Designing an antibody Fv against a DUF2007 domain-containing protein

The most distinctive feature of this site is a tryptophan, the fifth residue of the target and part of a strand. The target is a DUF2007 domain-containing protein from a Flavobacteriales bacterium, and the binder is an antibody Fv, made of a heavy chain (VH) and a light chain (VL). The structures are modelled and the outcomes computed from them; nothing here has been tested at the bench.

Target sequence: MNANWAIVYFSTSLHKITLVKSLLEGSEIDAIILNKQNSVYPSLNFEVNIELFVHSDNVIKAKHLIKKNQL

Starting binder: VH: EVQLVESGGGVVQPGGSLRLSCAVSGFTVSSSSMHWVRQAPGKGLDWVSLIYANTDKTYYADSVKGRFTISRDSSKNSLYLQMNSLRTEDTALYYCAKDLQLKGGQSSGAIDIWGQGTMVTVSS VL: DIQMTQSPSSLSASVGDRVTITCRASQSIYIFLNWYQQKPGKAPKLLIYVADRLQSGVPSRFSGSGSGTDFTLTISSLQPEDFATYYCQQTWSNPFTFGPGTKVDIK

Residues are numbered sequentially along each chain. Around the target's W5 lie greasy strand residues (I32, L34, F53), a flexible start (M1 to N4), and a polar edge with E28, D30, H55 and D57. In the starting model, VL covers most of the greasy part, with Y30, I31 and F32 from CDR-L1 and W92 from CDR-L3. VH approaches the polar edge through CDR-H2 and CDR-H3. Each round below changes one residue of the parent sequence, meaning the best design so far.

1. The first mutation is VL N94Y, in CDR-L3. In the parent sequence, N94 pairs backbone to backbone with the target's N2, and its side chain adds little. Would this variant bind the target more tightly or more loosely than the parent sequence?
Result: More tightly, by prediction, so N94Y is carried forward. Y94 keeps the backbone pairing and now also lies against N2 and N4. Elsewhere, VH Y52 gains a hydrogen bond to H55, while VL T91 loses one to N4. A likely reason is that the larger aromatic side chain covers more of the target's flexible start.

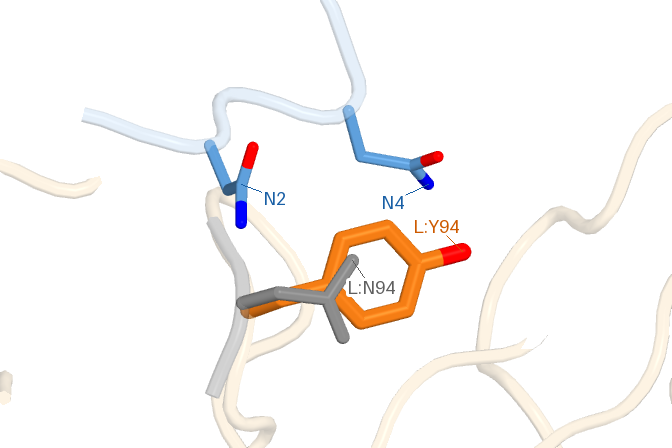
VL N94Y beside target residues N2 and N4, with the old side chain in gray, the new one in orange and the target in blue. In every panel, a dashed line is a polar contact in that particular model; the description keeps to bonds found in a majority of the models.

2. VL F32V changes a CDR-L1 residue whose ring rests on the target's W5 and F53. Valine is still greasy, but smaller and without a ring. How should its effect on binding be classified: increased, decreased or unchanged?
Result: Decreased, and by a large predicted margin; the parent sequence stays. The model offers no trustworthy placement for this variant, so its new contacts can't be described. The loss probably reflects the missing aromatic ring, which suits two aromatic neighbors.

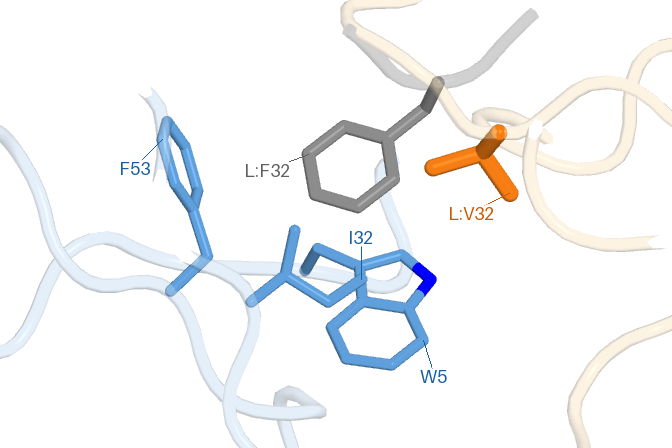
VL F32V beside target residues W5, I32 and F53.

3. VL F96I sits at the end of CDR-L3, where F96 lies against the target's N4. Isoleucine keeps the greasy character but gives up the ring. Relative to the parent sequence, is this variant a tighter or a looser binder?
Result: Looser, by prediction, so the mutation is dropped. I96 has no lasting contact with the target. VH L102 and K103 also lose their contacts with H55 and D30, although VH G104 and VL T91 each gain a backbone hydrogen bond. The smaller side chain may simply no longer reach N4.

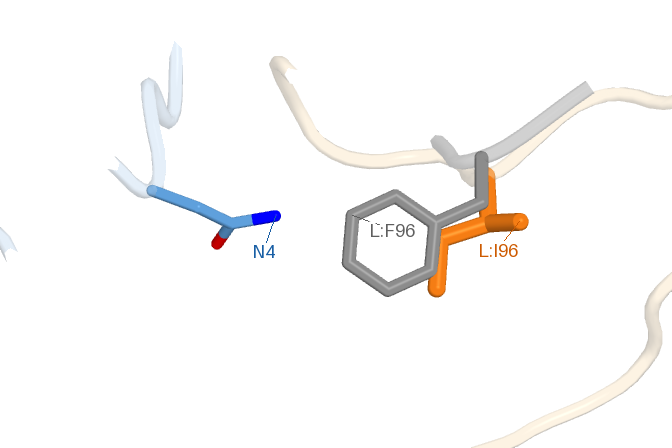
VL F96I beside target residue N4.

4. VL F32R returns to the CDR-L1 position facing W5 and F53, this time with a long, positively charged side chain in place of the ring. Does it give the target a stronger partner than the parent sequence?
Result: No, a much weaker one is predicted, and the parent sequence stays. Again the model settles on no reliable pose, so there are no new contacts to read. A likely reason is that a charged side chain is a poor replacement for a ring among greasy residues.

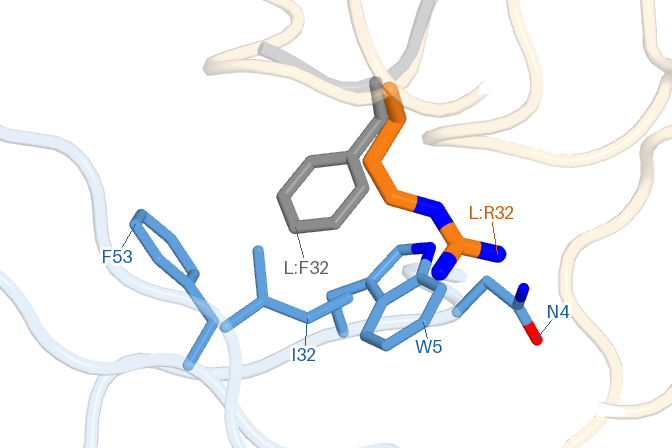
VL F32R, laid onto the parent's pose, beside target residues N4, W5, I32 and F53.

5. VL F32L tries leucine at the same place. It is greasy and larger than valine, but F32's contacts with W5 and F53 are made by an aromatic ring. Would the variant bind more tightly or more loosely than the parent sequence?
Result: Far more loosely, according to the prediction, so F32 is kept. The modelled complex is too uncertain to assign contacts to L32. The result fits the idea that greasiness without aromaticity isn't enough here.

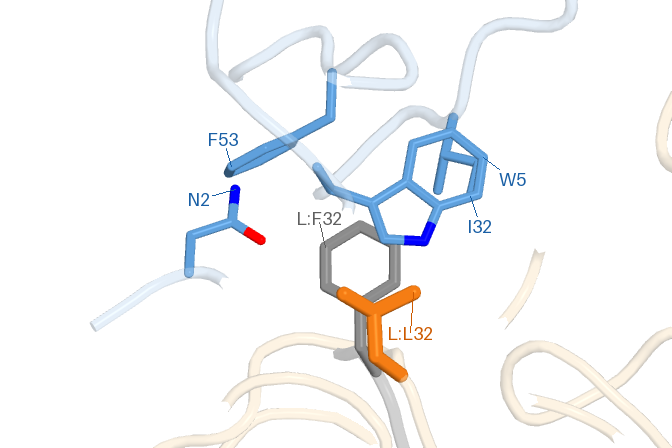
VL F32L beside target residues N2, W5, I32 and F53.

6. VH K57G moves to CDR-H2. The binder's K57 forms a salt bridge with the target's D57, and glycine removes the whole side chain. Is the effect on binding increased, decreased or unchanged?
Result: Decreased, by prediction, and the mutation is not kept. G57 makes no lasting contact with the target. The simplest inference is that a negative residue on the target has lost its positive partner on the binder.

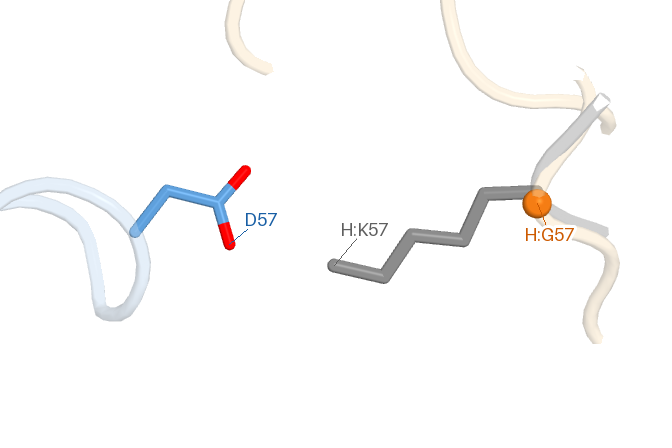
VH K57G beside target residue D57.

7. VL I31F enlarges a CDR-L1 residue that lies against the target's L34 in the parent sequence. Phenylalanine is bulkier and aromatic, and the surroundings are greasy. Is this variant a tighter or a looser binder than the parent sequence?
Result: Looser, by a large predicted margin, so I31 stays. Yet F31 touches more of the target: I32, I33, L34 and F53. Meanwhile VL Y30 loses L34, VH L102 loses H55, and VH S107 loses a backbone hydrogen bond to N4. The added bulk may disturb its neighbors, but the contacts alone don't account for so large a drop.

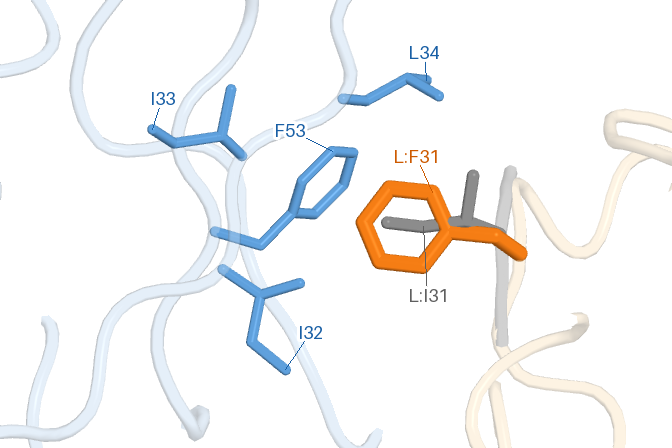
VL I31F beside target residues I32, I33, L34 and F53.

8. VL F32M puts a long, flexible, greasy side chain where the ring of F32 meets W5 and F53. Does methionine make the binder a stronger partner for the target than the parent sequence?
Result: No, the prediction is a much weaker one, and the parent sequence is unchanged. Here too the model gives no dependable pose. Methionine is closer to phenylalanine in size than valine is, so the missing ring remains the likeliest explanation.

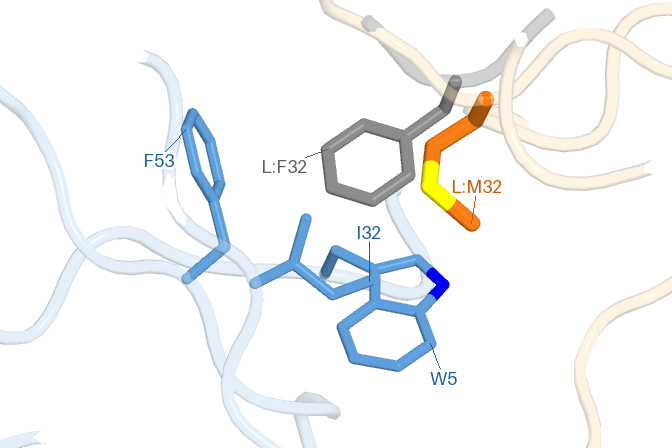
VL F32M beside target residues W5, I32 and F53.

9. VH Q106T shortens a side chain in CDR-H3. Q106 lies against the target's H55, and threonine is smaller but still polar. Would this variant bind more tightly or more loosely than the parent sequence?
Result: More tightly, by prediction, and Q106T joins the parent sequence. T106 touches W5, D30 and H55, and hydrogen-bonds to D30 through both its side chain and its backbone. VH G104 and G105 add backbone hydrogen bonds to D30, while L102 gives up W5 and H55. A compact hydroxyl-bearing side chain probably suits this acidic spot.

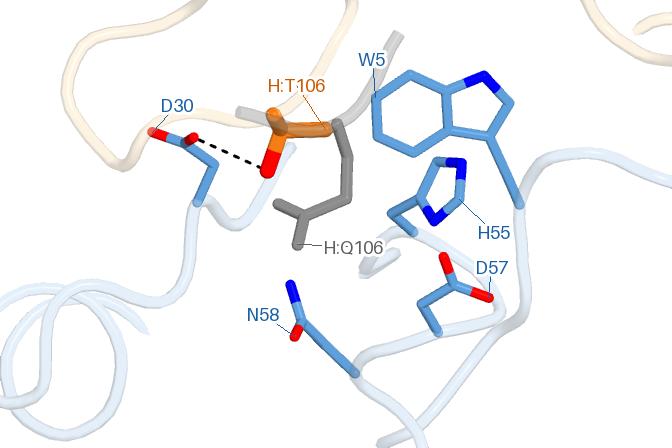
VH Q106T beside target residues W5, D30, H55, D57 and N58.

10. VH G104S adds a small polar side chain to CDR-H3. In the parent sequence, G104 reaches the target only through a backbone hydrogen bond to D30. Is its effect on binding increased, decreased or unchanged?
Result: Increased, by prediction, so G104S is carried forward too. S104 keeps the backbone hydrogen bond and now rests against E28. On VL, S93 gains contact with M1, and Y94 regains contact with N2. A small polar side chain plausibly fits beside the acidic E28, though the VL changes may also contribute.

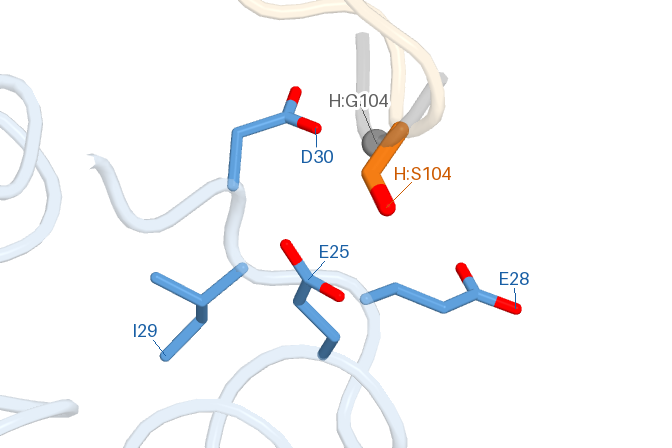
VH G104S beside target residues E25, E28, I29 and D30.

11. VL Y94N restores the original asparagine of CDR-L3, now within the improved parent sequence. Y94 lies against N2 and N4 and pairs with N2 backbone to backbone. Is the variant a tighter or a looser binder than the parent sequence?
Result: Neither; the predicted affinity is about the same, and Y94 stays. N94 keeps the backbone pairing and hydrogen-bonds to N4, while VH Y52 swaps its hydrogen bond from H55 to N4. Asparagine's polar contacts may make up for the lost aromatic surface. The advantage tyrosine showed earlier therefore seems to depend on the rest of the binder.

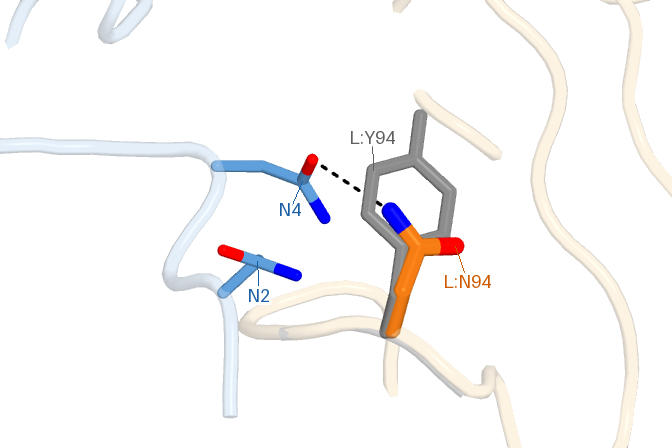
VL Y94N beside target residues N2 and N4.

12. VL W92F trims a large ring system in CDR-L3 to a smaller one. W92 lies against A3, W5 and F53 and pairs with N4 backbone to backbone. Does the mutation give the target a stronger partner than the parent sequence?
Result: No, an equivalent one is predicted, and W92 is retained. F92 keeps A3, W5 and the backbone pairing but loses F53, and VL F32 loses I32. An aromatic ring of either size seems able to serve next to W5.

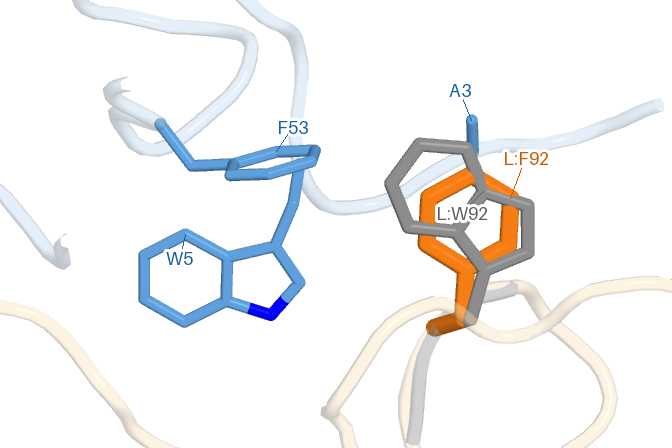
VL W92F beside target residues A3, W5 and F53.

13. VH T106L tests the CDR-H3 threonine, which touches W5, D30 and H55 and hydrogen-bonds to D30. Leucine is larger and has no polar group in its side chain. Would it bind more tightly or more loosely than the parent sequence?
Result: Far more loosely, by prediction, so T106 stays. L106 touches only H55, and both of the residue's hydrogen bonds to D30 are gone. VH S104 loses E28 but gains a hydrogen bond to D30. The likely cause is a greasy side chain placed where the target offers an acid.

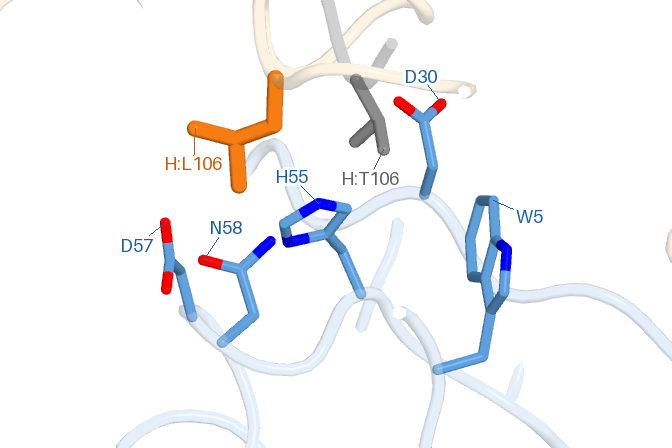
VH T106L beside target residues W5, D30, H55, D57 and N58.

14. VL T91S makes a small trim in CDR-L3. T91 contacts the target through a backbone hydrogen bond to W5, and serine differs from it by one methyl group. Is the effect on binding increased, decreased or unchanged?
Result: Unchanged, by prediction, and the parent sequence keeps T91. S91 has only faint contact with N4 and W5. Since the two side chains are so alike, a small effect is unsurprising.

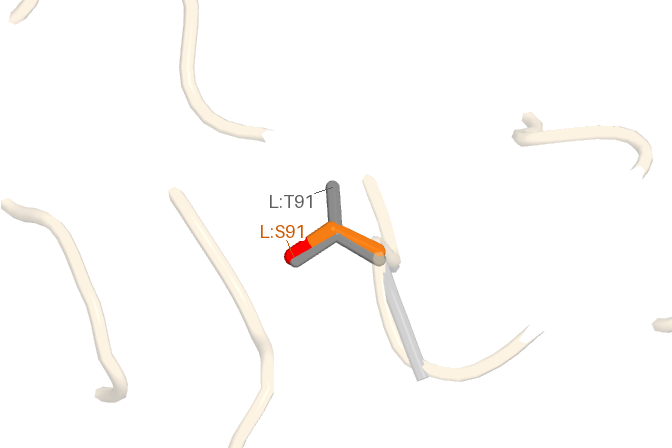
VL T91S, with no target residue close enough to be drawn.

15. VH T55G removes a CDR-H2 side chain that has no lasting contact with the target. Is this variant a tighter or a looser binder than the parent sequence?
Result: Neither; the predicted affinity matches, and T55 stays. G55 doesn't touch the target either. VH Y52 moves its contacts from H55 to D57, and VL S93 loses M1. With no direct contact to lose, little change is a reasonable outcome.

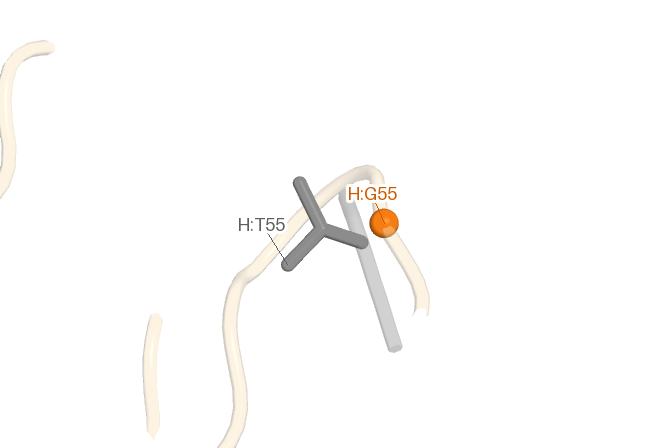
VH T55G, with no target residue close enough to be drawn.

The overall best is the parent sequence that emerged from round 10, carrying VL N94Y, VH Q106T and VH G104S. It is predicted to bind far better than the starting design, and its modelled interface is a confident one.

Final binder: VH: EVQLVESGGGVVQPGGSLRLSCAVSGFTVSSSSMHWVRQAPGKGLDWVSLIYANTDKTYYADSVKGRFTISRDSSKNSLYLQMNSLRTEDTALYYCAKDLQLKSGTSSGAIDIWGQGTMVTVSS VL: DIQMTQSPSSLSASVGDRVTITCRASQSIYIFLNWYQQKPGKAPKLLIYVADRLQSGVPSRFSGSGSGTDFTLTISSLQPEDFATYYCQQTWSYPFTFGPGTKVDIK

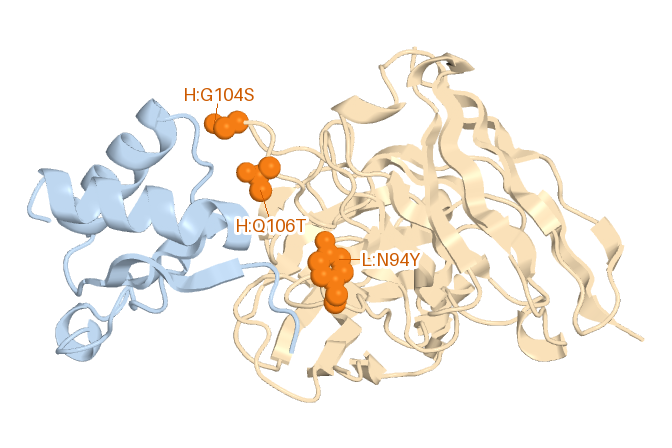
The whole final complex, with the target in pale blue, the binder in pale orange and the side chains that differ from the start as orange spheres.

What this target wants from a binder

The predictions favor an aromatic ring at VL 32, against W5 and F53. Valine, leucine, methionine and arginine all fare far worse there, so neither plain greasiness nor charge is a good substitute. VL 92 also sits beside W5, but phenylalanine serves about as well as tryptophan. Next to these, isoleucine is preferred at VL 31 and phenylalanine at VL 96, each judged against a single alternative.

The polar edge asks for something different. At VH 106, a compact side chain that can hydrogen-bond to D30 is favored: threonine beats glutamine, and leucine is much worse than threonine. Serine at VH 104 is favored over glycine, and a positive charge at VH 57 helps by answering the target's D57.

Other positions are more forgiving. Tyrosine at VL 94 helped the starting design, yet asparagine does equally well in the later one, so its value is uncertain. VL 91 accepts serine, and VH 55 accepts glycine.

The main things to avoid are losing the ring at VL 32, placing a greasy side chain beside D30, and adding bulk at VL 31 just because it touches more of the target. More contacts did not mean stronger predicted binding there.